Recognition of an Rrf2 family regulator by a two-helix minibinder

The target was an Rrf2 family transcriptional regulator from Pseudomonadota, possibly a single domain of the protein. Its binding site was a mostly helical surface, rich in hydrophobic side chains and dotted with charged ones, where the N-terminal segment met helices from later in the chain.

Target sequence: MKLTAKGRYAVLAMTELALAKKGNLVKISHISESQKISSKYLEQILMILNHAGFVTGVRGPNGGYKLSQSPSKIRIVDVIEAIEGKIEAKACTLAKGSCTGVSGRCLTHDLWDELGRQIELFLGQISLEDIIEGKVLGRSSLPRPYSGYIDA

Starting binder sequence: SSSRSAEEIFELADEMFDNFFDVLRRWLRRRRDGGLSDKEIREIIETFEDFQDFLFDLIEEIAS

The binder's first helix lay along the target's L111, L115 and F122, while its second ran past the target's W112, L3 and R8. Each candidate was made from the baseline, the best design so far, and compared with it. All structures and binding outcomes were computational estimates, and none was measured.

The first candidate, R4K+A63H, was predicted to strengthen binding. Like the arginine before it, K4 in the binder's N-terminal loop hydrogen-bonded to the target's D130 and Q125 backbone, but it also formed a salt bridge with D130. At the end of the second helix, H63 reached the target's K135 and R139, where alanine had made no steady contact. Either substitution could have helped, and both entered the baseline.

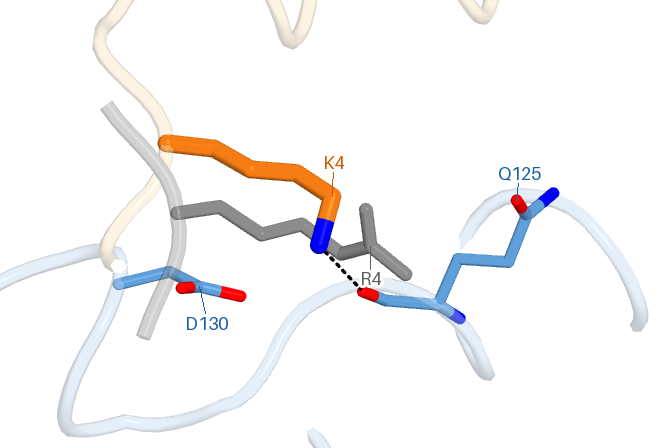
R4K beside target Q125 and D130, with the old side chain in gray, the new one in orange and target residues in blue. Here and below, any dashes link polar atoms that lie close in one sampled model; only those that persist from model to model count as bonds in the text.

M16E+E40M+F56N was predicted to destabilize the complex severely and gave no reliable pose. The binder's M16 had rested on the target's F122, E40 had touched the target's T108, and F56 had lacked a steady partner. A carboxylate against an aromatic face was a plausible liability, although it was not tested alone.

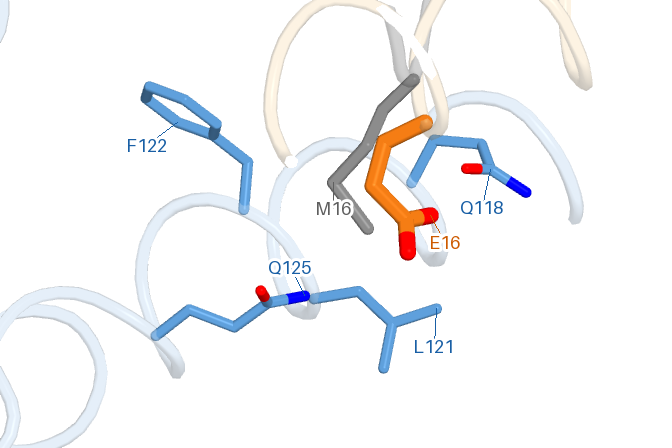
M16E near target Q118, L121, F122 and Q125.

S2Y+L12R+Q52F ranked about level with the baseline, which was retained. The binder's R12 kept leucine's contact with the target's F122 and added a hydrogen bond to Q125, as suits a long chain with a polar tip. However, Y2 lost serine's faint contact with the target's D130, and F52 lost glutamine's packing against P145 and Y146. The pose shifted, and gains and losses may have cancelled.

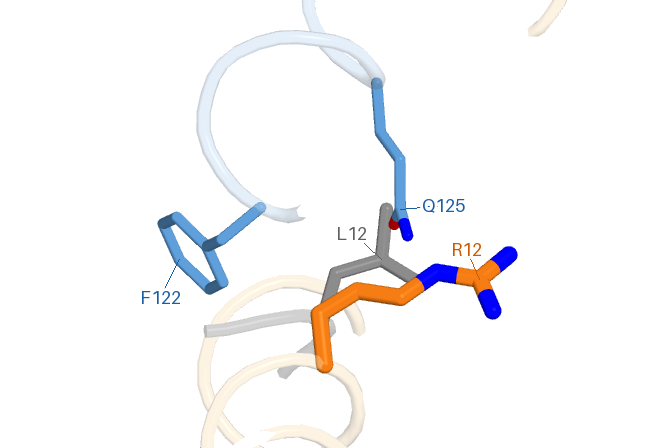
L12R with target F122 and Q125.

With F54T+L55M+I62V, predicted binding weakened sharply. All three substitutions altered contacts on the binder's second helix: F54 had lain against the target's L3, T4, R8 and I80, L55 against F122, and I62 against I131 and K135. The candidate could not be placed with confidence, so the loss could not be traced to any one of them.

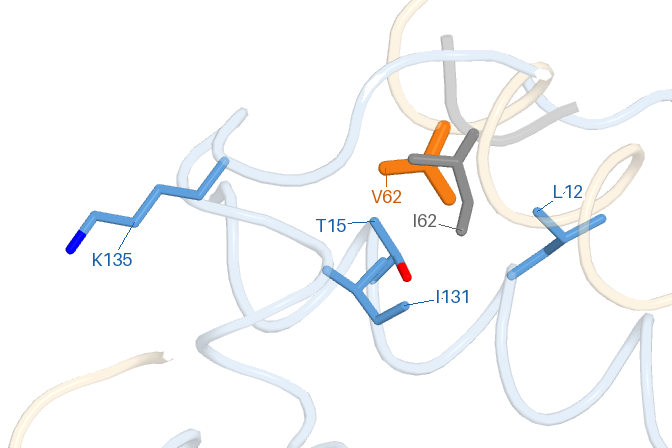
I62V near target L12, T15, I131 and K135.

I45Y+F54L ranked lower, and its pose was also uncertain. The binder's I45 had made no steady contact with the target. Leucine kept position 54 hydrophobic but may have fitted the surface around the target's L3 and I80 less well in this arrangement; the bulky new tyrosine could also have been responsible.

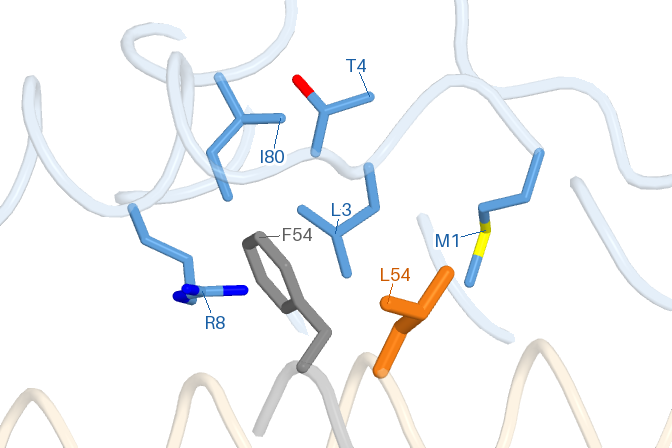
F54L among target M1, L3, T4, R8 and I80.

K4Q+Q52I was predicted to weaken binding and yielded no dependable model. Neutral glutamine could not reproduce the salt bridge from the binder's K4 to the target's D130, and isoleucine replaced a side chain that had packed against the target's P145 and Y146. The two effects could not be separated.

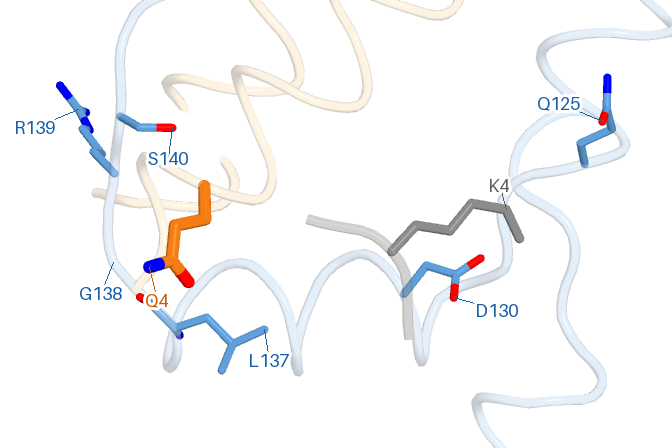
K4Q, laid onto the earlier design's pose, near target Q125, D130 and L137 to S140.

The candidate D14E+F54M+F56Y ranked far lower, with no settled placement. The binder's D14 had hydrogen-bonded to the target's Y146 through its backbone, which glutamate could in principle also do, and F56 had made no steady contact. Exchanging the ring of F54 for flexible methionine changed the old interface most directly, but was not shown to be the cause.

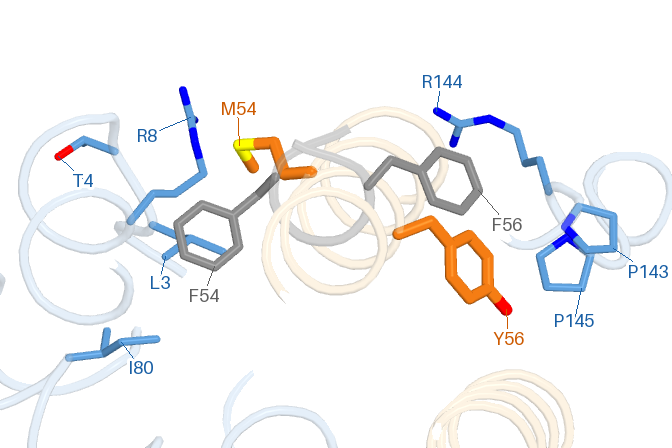
F54M and F56Y with target L3, T4, R8, I80, P143, R144 and P145.

For M16G+F54V, the prediction was a strongly destabilized complex without a trustworthy pose. Glycine removed the side chain that had covered the target's F122, and it also tends to loosen helices. Valine offered much less surface than phenylalanine to the target's L3, R8 and I80. The baseline stayed as it was.

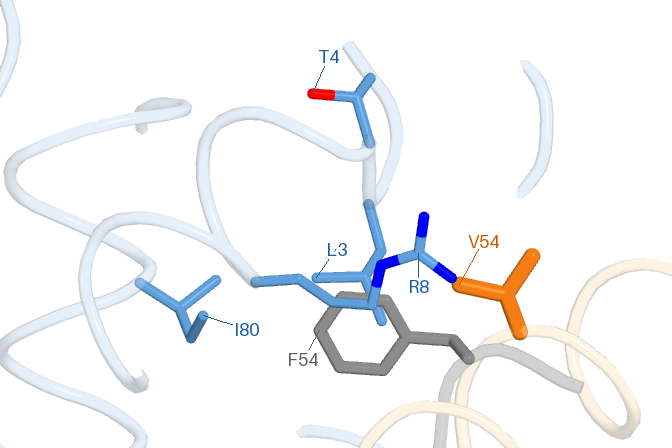
F54V beside target L3, T4, R8 and I80.

W27F+F51I+F54E was predicted to stabilize the complex greatly. On the binder's first helix, W27 had only grazed the target's L107, whereas F27 packed against L107, T108 and L111. On the second, F51 had touched the target's M1, L3, I119 and F122; I51 kept M1 and otherwise met A89, W112 and L115. E54 gave up phenylalanine's contacts, lying instead against the target's M1 and K2 and hydrogen-bonding to the K2 backbone.

The pose shifted, bringing the binder's I44 onto the target's T108 and F48 onto W112, while salt bridges from K4 to the target's D130 and from E43 to K90 disappeared. Smaller side chains may have let the helices seat better, though no single substitution could be credited. Position 54 evidently did not need a ring in this setting. All three substitutions were carried forward.

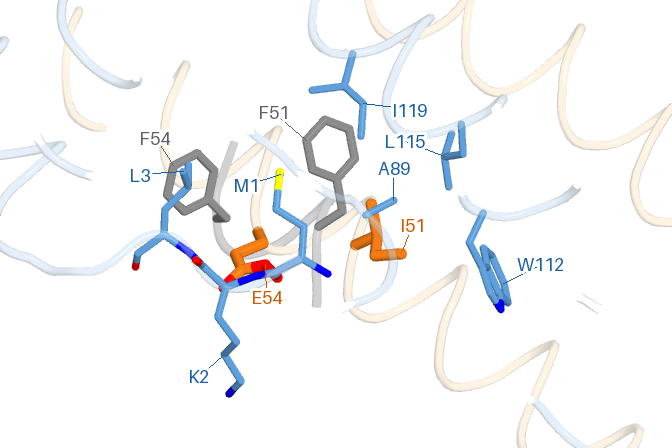
F51I and F54E, with the old binder laid onto the new pose, among target M1, K2, L3, A89, W112, L115 and I119.

K4F+F17V+I62K ranked far below this new baseline and could not be positioned reliably. The binder's K4 had been hydrogen-bonded to the target's Q125 backbone and D130, F17 had packed on L115, and I62 had contacted V11 and I131. A ring in a polar setting, a shortened hydrophobic side chain and a charge against a nonpolar patch were all possible causes.

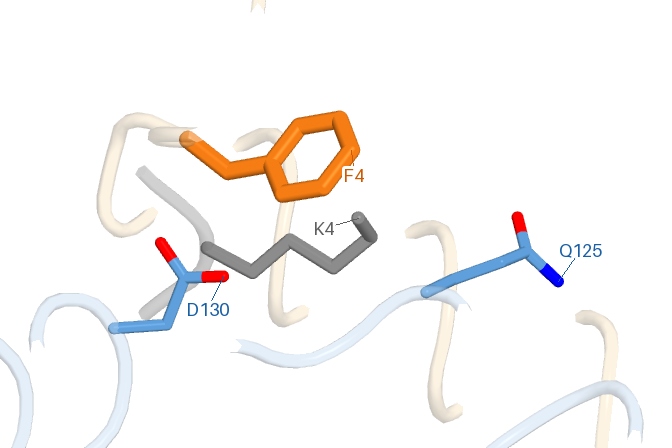
K4F next to target Q125 and D130.

S3I+L58F was predicted to strengthen binding. The binder's L58 had touched the target's L3 and R8; F58 kept both and extended to I76 and I80, suggesting that the larger ring filled a hydrophobic recess more completely. In the N-terminal loop, I3 lay against the target's E129 and E133, where serine had met D130 and E133. The pair joined the baseline, with their separate contributions unresolved.

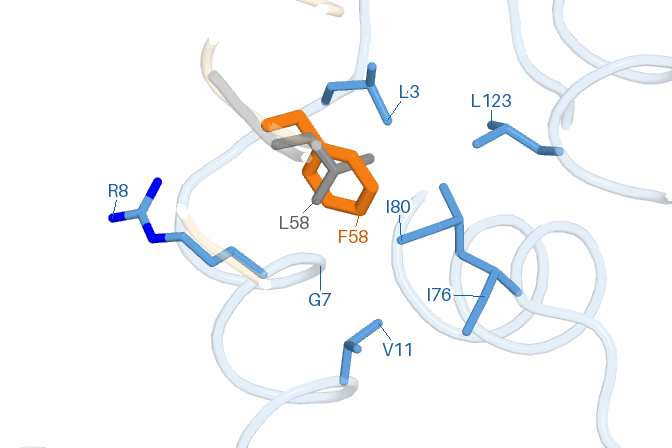
L58F among target L3, G7, R8, V11, I76, I80 and L123.

F10D+E61F ranked lower. The binder's F61 packed against the target's R8, Y9 and L12, but forfeited glutamate's salt bridge to R8. Position 10 made no steady contact before or after. The added packing probably did not repay the lost charge pair, although aspartate might also have weakened the first helix.

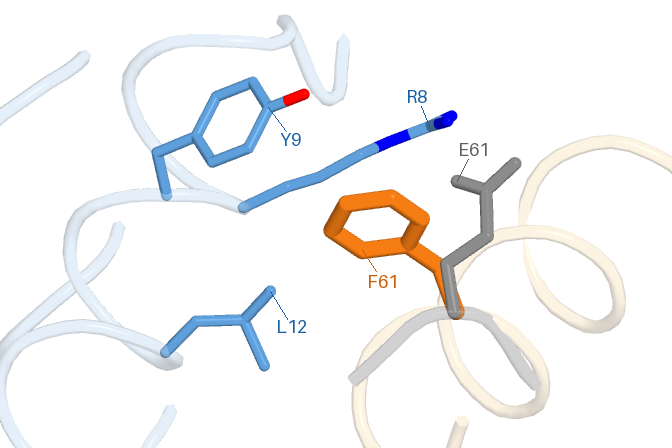
E61F with target R8, Y9 and L12.

Predicted binding was essentially unchanged by I59L+E61D. The binder's L59 packed on the target's F122 as isoleucine had, and the shorter D61 still formed the salt bridge to R8. Charge thus seemed to matter more than length at position 61. Neither substitution was kept.

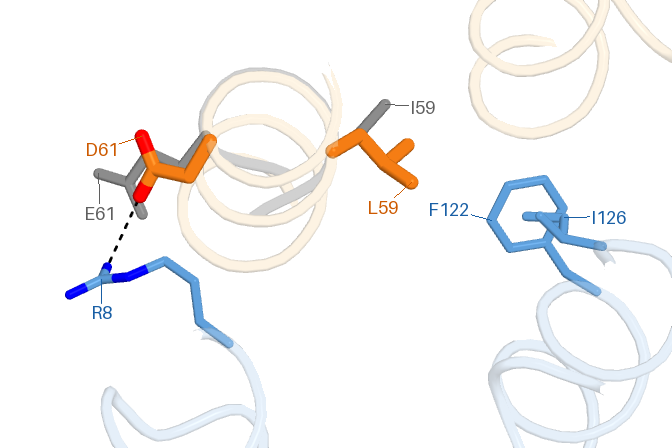
E61D and I59L with target R8, F122 and I126.

F17Y+F58L was predicted to weaken binding greatly, leaving no credible pose. The binder lost the ring that had reached the target's I76 and I80, and gained a hydroxyl on the ring that had packed against L115. Earlier baselines had held a pose with L58, so that reversal seemed unlikely to be the whole explanation.

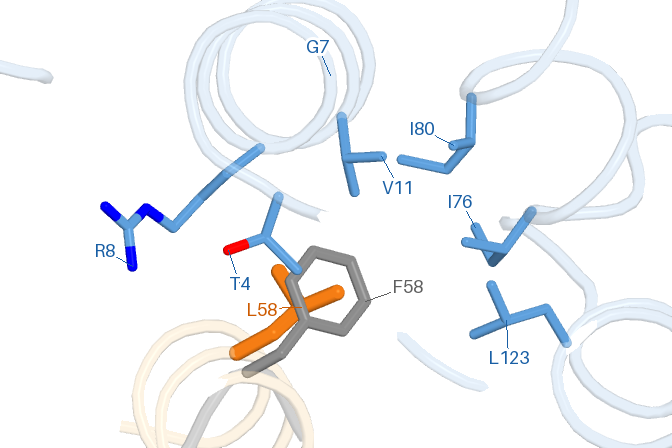
F58L near target T4, G7, R8, V11, I76, I80 and L123.

E54K+I62V ranked about the same as the baseline and was not adopted. The binder's E54 had packed on the target's M1, whereas K54 only brushed M1 and L3; V62 preserved isoleucine's contacts with V11 and I131. Tolerance of a charge reversal suggested that position 54 contributed little in this pose.

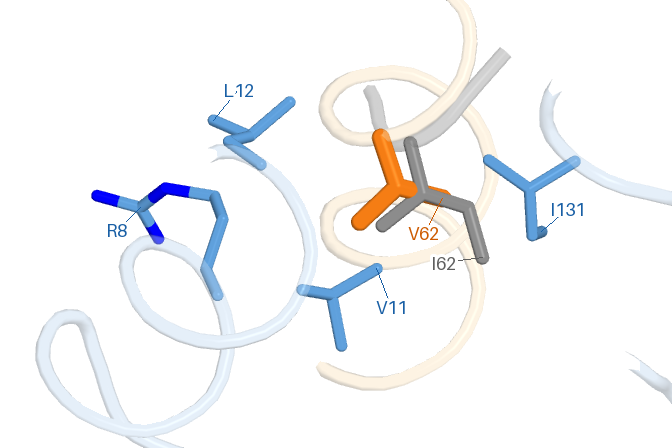
I62V with target R8, V11, L12 and I131.

The substitutions K4H+I9S+L55K were predicted to destabilize the complex substantially, and no convincing pose emerged. The binder's I9 had covered the target's F122 and I126, and L55 had covered I119 and F122. Serine and lysine probably suited this nonpolar surface poorly, while histidine may have disturbed the loop's hydrogen bonds to the target's Q125 and D130.

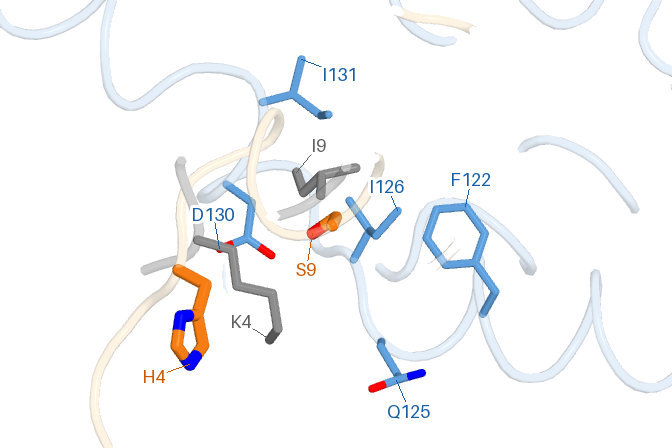
K4H and I9S, laid onto the earlier design's pose, near target F122, Q125, I126, D130 and I131.

F27Y+E60A left the ranking about where it was, and the baseline stood. The binder's Y27 retained phenylalanine's packing on the target's L107 and L111, though not on T108, so a hydroxyl appeared acceptable here. Neither glutamate nor alanine at position 60 made steady contact with the target.

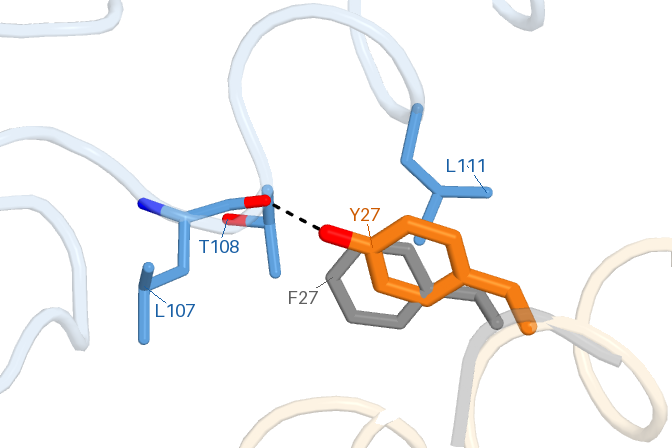
F27Y against target L107, T108 and L111.

A6I+F17Y+L36K was predicted to weaken binding. The binder's Y17 made only glancing contact with the target's L115 and I119, where phenylalanine had packed on L115, and the loop residue K36 largely lost leucine's contact with L107. Position 6 had no steady partner in either form. Added polarity at two hydrophobic contacts was the likeliest explanation.

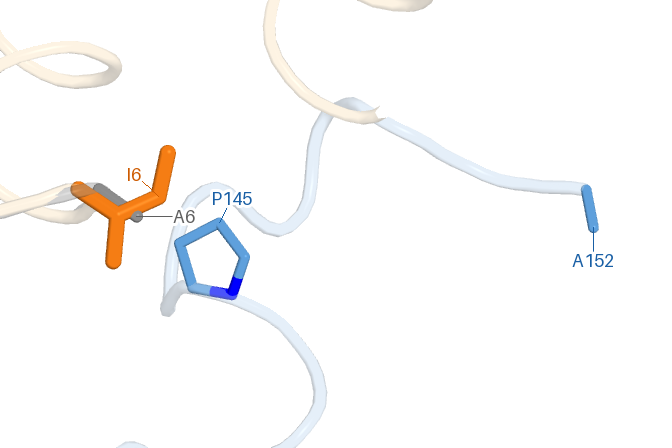
A6I with target P145 and A152.

The best design overall was the baseline that followed S3I+L58F. It carried S3I+R4K+W27F+F51I+F54E+L58F+A63H, ranked far higher than the starting binder, and had a confidently predicted interface.

Final binder sequence: SSIKSAEEIFELADEMFDNFFDVLRRFLRRRRDGGLSDKEIREIIETFEDIQDELFDFIEEIHS

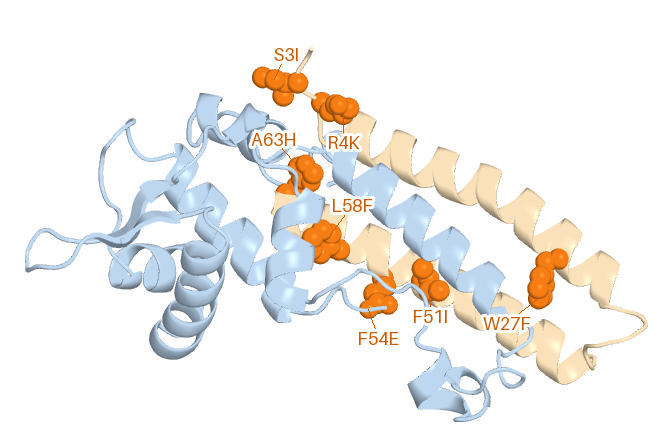
The whole final complex, with the target in pale blue, the binder in pale orange and side chains that differ from the start as orange spheres.

For this target, the predictions favored a continuous hydrophobic face across both helices. The binder's I9, M16, L55 and I59 surrounded the target's F122, while F17, F20, F48 and I51 covered L115, and I44, T47, F48 and I51 met W112. They favored phenylalanine at binder position 58, reaching the target's I76 and I80, and phenylalanine or tyrosine at 27, against L107 and L111. Isoleucine and valine served similarly at 62, beside the target's V11 and I131. At the margins, they favored an acidic residue at binder position 61 for the target's R8, and lysine at 4 near Q125 and D130. Once F27 and I51 were in place, position 54 accepted either charge.

The changes to avoid, inferred from candidates with several substitutions each, were polar or smaller side chains at binder positions 9, 16, 17, 36 and 55, lysine at 62, leucine in place of F58, and loss of the charge at 4 or 61. Overall, the predictions favored side chains sized to fit the target's nonpolar surface, with charged partners kept at its rim.